A binder for this site on a bacterial NIPSNAP family protein had to satisfy two kinds of surface at once: helices that mix nonpolar patches with charges of both signs, and a β-strand offering both backbone groups and polar side chains. Covering such a surface displaces water, and the polar groups that become buried need new partners.

Target sequence: MVTCYLKYVIDPYKLNEFEEYGKMWIRLVNKLGGTHQGYFLPHEGANNIAYALFTFPSLAAYEEYRVKMALDAECQEAYKFAEETKCILSYERSFMRPIFE

Starting nanobody sequence: QVQLVESGGGLVQAGGSLRLSCAASRSVFNAFITGWYRQAPGKQRELVADIVGKSLISYADSVKGRFTIARDNAKNTAYLQMNSLKPEDTAVYYCNAITSDGKGENLWGQGTQVTVSS

A model of the two together, with the target as the first chain:
């Protein structure tokens, strides 16, 4: 099991657009074989930092997911939405070993 | 068949800089995903940086602020600018492109060695 941990720097004037983006990816990651564990938007603290977590059986499964994502029309539309709205300024990725009860 | 060829690797002292290039035989860097991976001996290959779509860029947290990915579609070339290099950055670096047209292609280069001495 491996969890992809994403940290986004977002435009604080476009939090609504970023929320729409996150809702798309919750469904799309689940569609393409991952387990999405949620998007986490600013509430208290920095107003421009958000997080997302999703899990795959392995790094190899994550790499297969990236190929599927590139071919999927809904994923392409989600990235086009982020490009058009410019809600995401940058983001970084870590892979972590999850522990579940 | 399209080939990806990395260049610009080599030996550099810690704190130094290198610029990696990845050239393609035809226009694949308008592909849906353009990325750089690295693999150190005895470790799994890791994603270092990517561009998704036209402009969505991500970095591994270990290189954020030090590395910059760029793409020049007119030259069919992708770049990885690596600054403030550390011995931990020592690896073979691979470029990757994933196309979204036709049948989709998942293209890999042969790799270029980067060695960072302390």
């Amino acid at each position: 099991m491996v969890t992809c941990y994403l940290k986004y720097v977002i435009d604080p004037y476009k939090l609504n657009e970023f929320e729409e983006y996150g809702k798309m990816w919750i469904r799309l990651v689940n569609k393409l074989g991952g387990t999405h564990q949620g998007y986490f938007l600013p509430h208290e603290g920095a107003n421009n930092i958000a997080y997302a977590l999703f899990t795959f059986p392995s790094l190899a499964a994550y790499e297969e997911y990236r190929v599927k994502m590139a071919l999927d029309a809904e994923c392409q539309e989600a990235y086009k939405f982020a490009e058009e709205t410019k809600c995401i300024l940058s983001y970084e990725r870590s892979f972590m070993r999850p522990i579940f009860e | 068949q399209v080939q990806l060829v990395e260049s610009g690797g080599g030996l550099v002292q810690a704190g130094g800089s290198l610029r990696l290039s990845c050239a393609a035989s035809r226009s694949v860097f308008n592909a849906f995903i353009t990325g750089w991976y690295r693999q150190a001996p005895g470790k799994q290959r890791e994603l270092v940086a990517d561009i998704v779509g036209k402009s969505l860029i991500s970095y591994a947290d270990s290189v954020k602020g030090r590395f910059t990915i760029a793409r020049d579609n007119a030259k069919n070339t992708a770049y990885l600018q690596m600054n403030s290099l550390k011995p931990e950055d020592t690896a073979v670096y691979y470029c990757n492109a994933i196309t979204s047209d036709g049948k989709g292609e998942n293209l890999w280069g042969q790799g270029t060695q980067v060695t960072v001495s302390s």

All structures and outcomes described here were computed from a structural model and remain plausible but untested predictions. Residues are numbered sequentially along each chain, without an antibody numbering scheme. Changes always refer to the nanobody, and each candidate was compared with the parent sequence, the best design up to that point.

The first candidate, K54G/Y59N, altered CDR2, where K54 lay against target E83 and hydrogen-bonded to it through the backbone, and Y59 paired with the backbone of target Y91 and R93. The modelled interface was essentially unchanged, and the parent sequence was kept. G54 retained the bond to E83 and N59 the bond to R93, though not to Y91, suggesting that the original side chains contributed little.

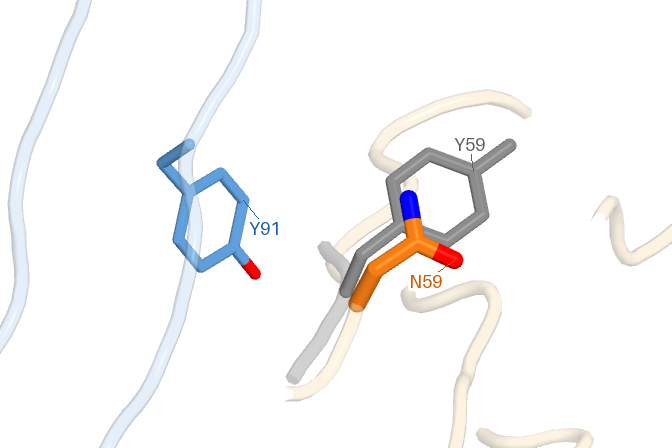
Y59N beside target Y91, with the old side chain in gray, the new one in orange and the target in blue. Throughout, dashed lines are the polar contacts of just the one model drawn; only those that persist from model to model count as bonds in the text.

In V52I/K54E, the changes fell on a valine touching target Y79 and the lysine beside target E83. Predicted stability stayed about level, and neither change was adopted. I52 still met Y79, and E54 kept the backbone bond to E83. Tolerance of a charge reversal argued against an important attraction at position 54.

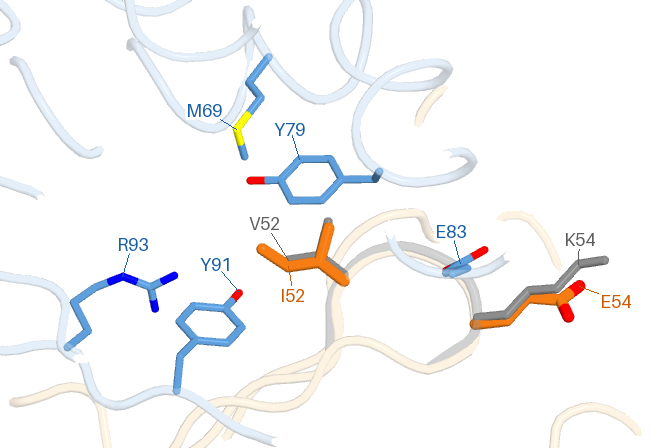
V52I/K54E with target M69, Y79, E83, Y91 and R93.

F32M/I33Y replaced two CDR1 residues: F32 rested on target A70, Q76 and Y79, and I33 on target R66 and A70. The modelled interface deteriorated severely, and the nanobody could not be placed reliably. Loss of the ring at 32 or crowding at 33 could have been responsible.

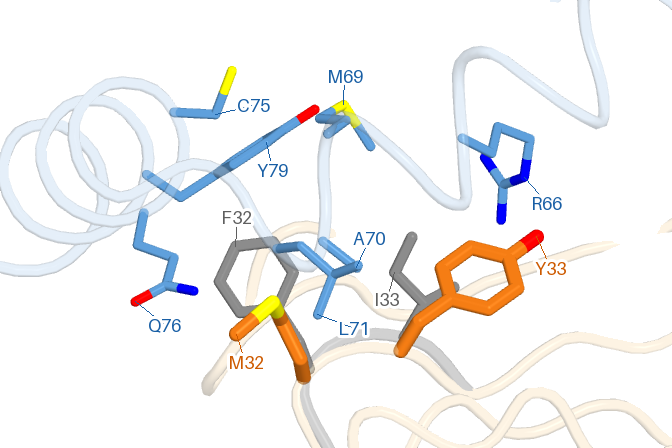
F32M/I33Y superimposed on the parent pose, with target R66, M69, A70, L71, C75, Q76 and Y79.

L56K exchanged a CDR2 leucine nestled among target Y79, A82, E83 and I88. This was predicted to destabilize the complex greatly, and no dependable binding arrangement emerged. Despite the nearby glutamate, the patch is largely nonpolar and probably could not compensate for stripping water from a lysine.

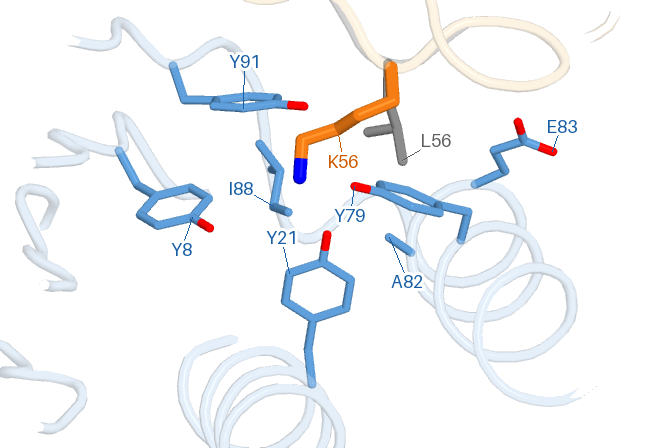
L56K overlaid on the parent pose, with target Y8, Y21, Y79, A82, E83, I88 and Y91.

S55P/S100A involved two peripheral serines, S55 in CDR2 grazing target E83 and S100 in CDR3 brushing target A70, L71 and Q76. The modelled interface deteriorated. P55 had no lasting contact, and A100 only skimmed A70 and Q76. Backbone bonds to target E83 and Y91 disappeared, as did the contact of nanobody Q44 with target L59. Proline may have distorted CDR2, although its effect was not isolated.

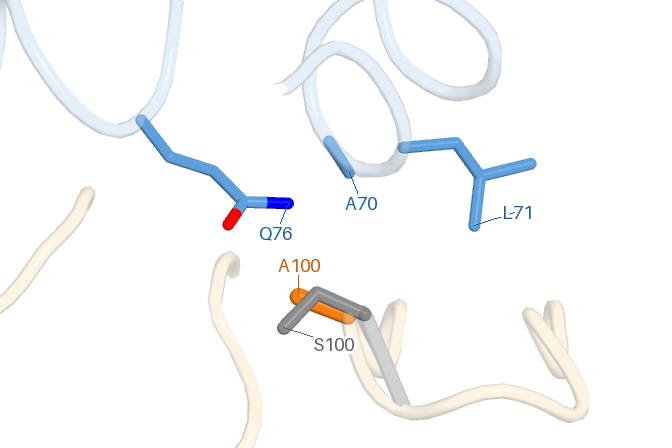
S100A with target A70, L71 and Q76.

F32I/S55R changed the ring lying on target A70, Q76 and Y79, along with the serine near target E83. The pair was predicted to destabilize the complex. R55 reached target E83 and K86, but I32 lost Q76, and nanobody I98 parted from target R66. The new peripheral contacts apparently did not make up for poorer packing on the helices.

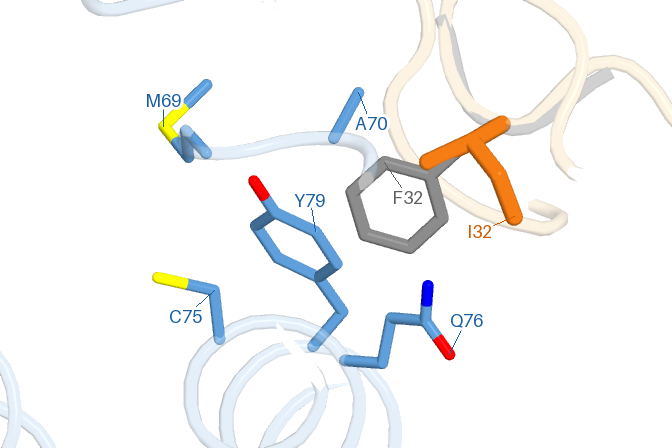
F32I with target M69, A70, C75, Q76 and Y79.

S58G removed a CDR2 side chain that touched target Y91 and hydrogen-bonded to target R93. The modelled interface improved greatly, and this candidate became the parent sequence. G58 scarcely met Y91, and nanobody Y59 lost its backbone bond to that residue, but framework Y37 and L47 gained contacts with target E63 and R66, respectively. Removing the serine probably let the framework settle closer, a fit worth more than the lost hydrogen bonds.

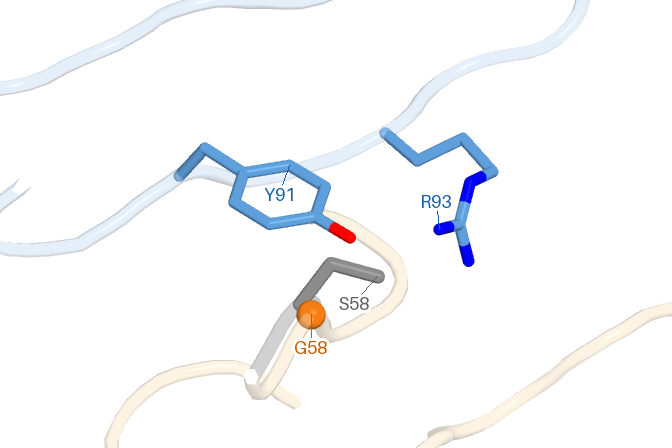
S58G with target Y91 and R93.

K54G/Y59N was then tried on this background, where the two residues made backbone bonds to target E83 and R93, respectively. There was little predicted effect, and the parent sequence stood. Both bonds survived, as expected of main-chain interactions, although framework K64 lost its hydrogen bond to target S90.

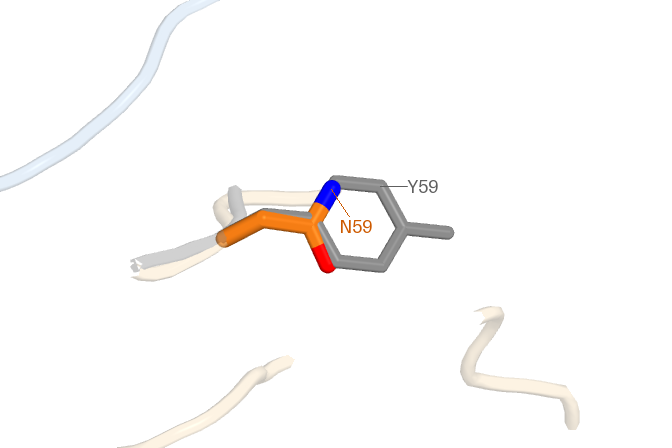
Y59N, with no target residue near enough to be drawn.

G53Y/T99Y introduced tyrosines where G53 in CDR2 had only grazed target E83, and T99 in CDR3 target A70 and L71. Together they were predicted to stabilize the complex, and both joined S58G in the parent sequence. Y53 lay against target Y79, K80 and E83, whereas Y99 hardly reached L71. Nanobody S55 gained backbone and side-chain hydrogen bonds to E83, while K54 traded its bond there for packing. The added helical coverage made Y53 the likelier contributor, but the pair left this unproven.

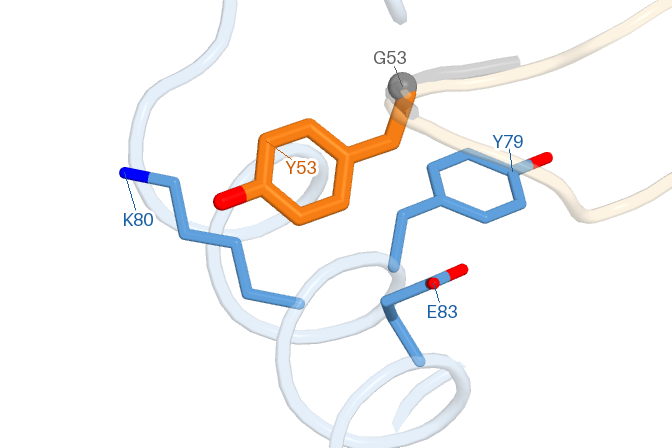
G53Y with target Y79, K80 and E83.

Y53G/G58S removed the ring lying on target Y79, K80 and E83 and restored serine where glycine skimmed target Y91. The modelled interface deteriorated. S58 again bonded to target R93, but G53 made little contact and nanobody S55 lost its side-chain bond to E83. Nanobody L56 shifted from target I88 toward A82 and E83. T99Y alone thus seemed unable to sustain the earlier gains.

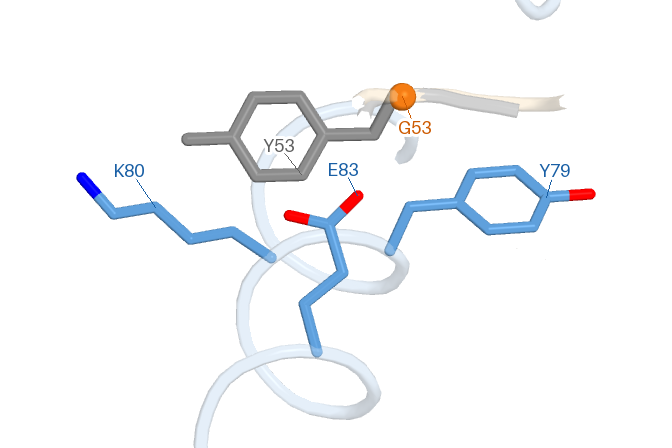
Y53G with target Y79, K80 and E83.

S55R/L56K placed positive charges at the serine bonded to target E83 and the leucine now contacting target Y79, I88 and Y91. A large destabilization was predicted. The nanobody adopted a different pose, in which neither new residue held a consistent contact. Given its earlier result, L56K may have been sufficient to cause the loss.

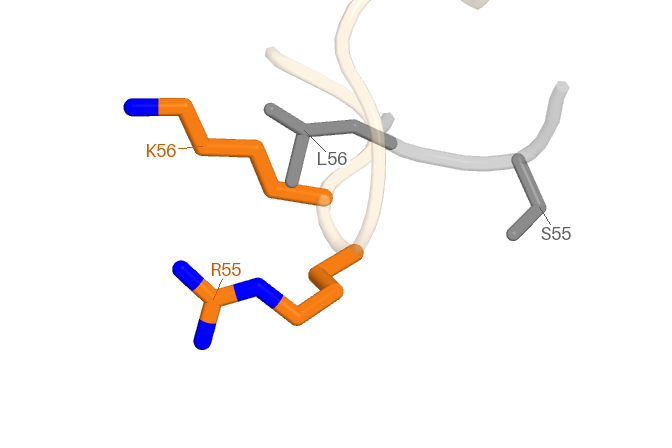
S55R/L56K with the parent nanobody overlaid on the candidate's pose and no target residue near enough to be drawn.

D50W/L56Y replaced the CDR2 aspartate that formed salt bridges with target R66 and R93, together with the leucine on target Y79, I88 and Y91. The modelled interface deteriorated sharply, leaving the nanobody's position uncertain. Tryptophan cannot balance the arginines' charge, and either ring might have been too bulky, so the cause could not be assigned to one change.

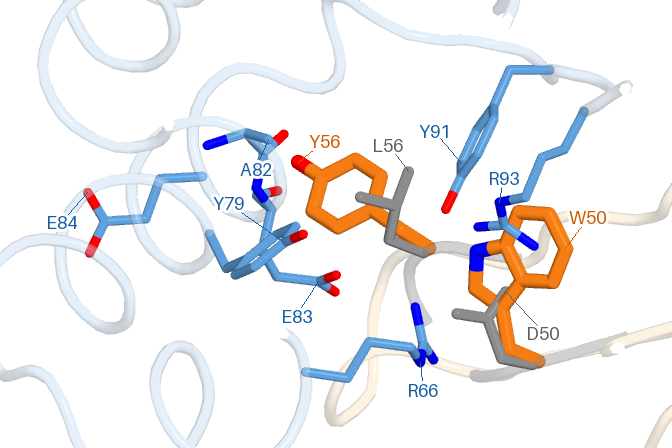
D50W/L56Y superimposed on the parent pose, with target R66, Y79, A82, E83, E84, Y91 and R93.

G58K added a long, charged side chain where glycine lightly touched target Y91. It was predicted to destabilize the complex severely, and no trustworthy pose was found. Lysine probably lacked room against the strand, and repulsion from target R93 may have added to the cost.

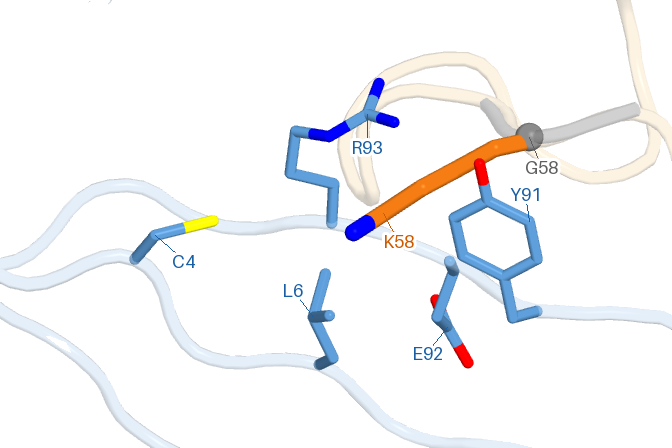
G58K overlaid on the parent pose, with target C4, L6, Y91, E92 and R93.

I57F/G104M enlarged two residues with marginal contacts, I57 in CDR2 near target Y91 and G104 in CDR3 near target L71. Here the modelled interface deteriorated. F57 remained marginal, while M104 settled against L71. These contacts did not explain the decline.

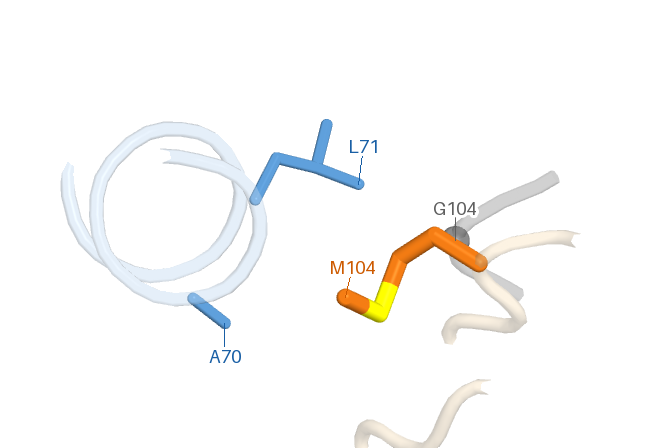
G104M with target A70 and L71.

F32L put an aliphatic side chain in place of the ring spanning target A70, Q76 and Y79. The predicted result was a much less stable complex. L32 touched target A70 and L71 but neither Q76 nor Y79, and nanobody S55 lost its backbone bond to target E83. Consistent with the candidates containing methionine or isoleucine here, the site seemed to need phenylalanine's size and flat shape as well as its hydrophobicity.

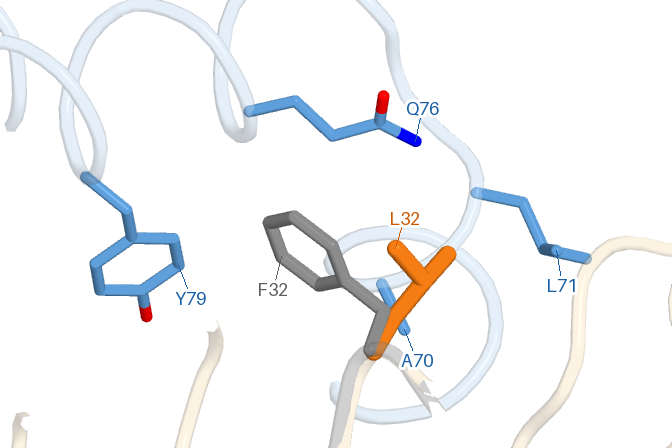
F32L with target A70, L71, Q76 and Y79.

G58L placed a nonpolar side chain at the glycine bordering target Y91. The modelled interface deteriorated greatly. L58 contacted target Y91, E92 and R93, and nanobody K64 gained a salt bridge to E92. However, nanobody I33 lost its packing and Y37 its hydrogen bond with target R66, and Q44 left target L59. Leucine probably acted as a wedge, gaining contact with the strand at the expense of the helix.

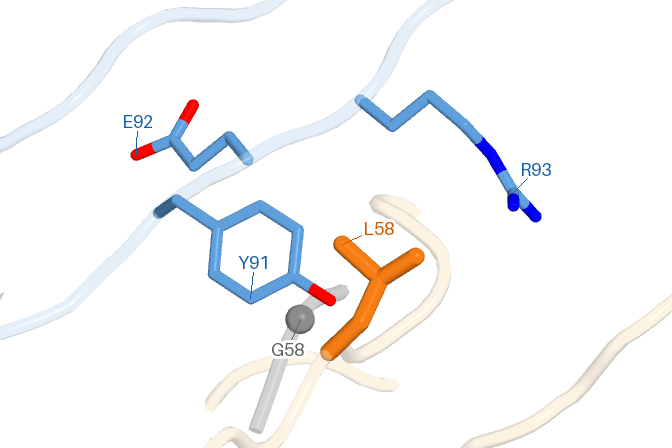
G58L with target Y91, E92 and R93.

Y59D made an acid of the residue whose backbone paired with target Y91 and R93. The modelled interface held steady, and the change was not retained. D59 preserved the pairing, although nanobody K64 lost its bond to target S90. Position 59 again appeared to work through its main chain.

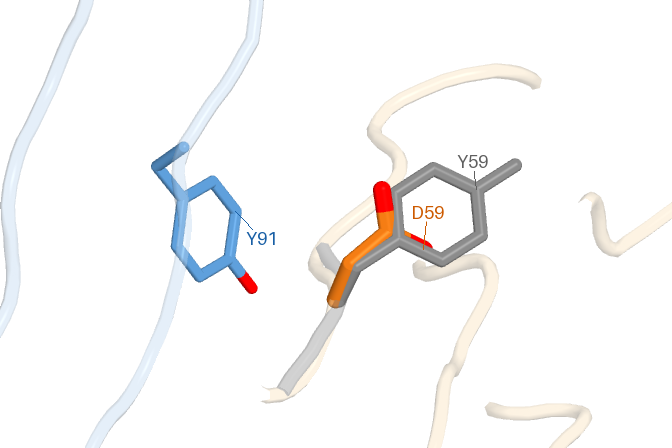
Y59D with target Y91.

N106A shortened a CDR3 residue resting on target V67. Predicted stability was about the same, so the parent sequence remained. A106 only brushed V67, implying that this contact was dispensable.

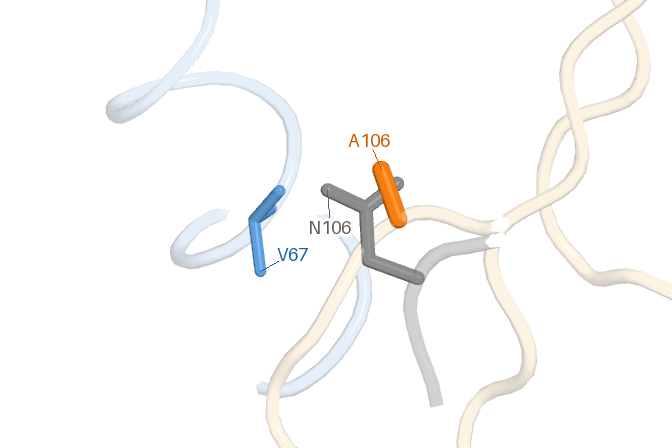
N106A with target V67.

The best design overall carried G53Y/S58G/T99Y. Its interface was modelled with confidence and was greatly improved over that of the starting nanobody.

Final sequence: QVQLVESGGGLVQAGGSLRLSCAASRSVFNAFITGWYRQAPGKQRELVADIVYKSLIGYADSVKGRFTIARDNAKNTAYLQMNSLKPEDTAVYYCNAIYSDGKGENLWGQGTQVTVSS

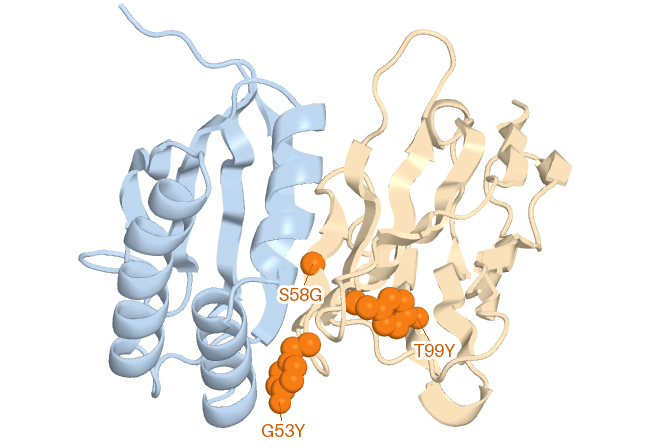
The whole final complex, with the target in pale blue, the nanobody in pale orange and side chains that differ from the start as orange spheres.

The predictions favored a binder that covered the target's helices while lying close to its strand. The helical side was best served by phenylalanine at nanobody position 32, against target A70, Q76 and Y79, and leucine at 56, against target Y79, I88 and Y91. Tyrosine at 53 extended this coverage, with S55 bonding to target E83, although its benefit was seen only together with T99Y. On the strand side, position 58 was best as glycine, while 59 supplied backbone hydrogen bonds and, like 54, tolerated quite different side chains. Between these surfaces, aspartate at 50 paired with target R66 and R93 and appeared worth keeping, though it was never changed alone.

The predictions weighed most clearly against bulk at 58, positive charge at 56 and an aliphatic replacement for the ring at 32. Added contacts did not by themselves make a better design, particularly when they came at the cost of the fit around target R66.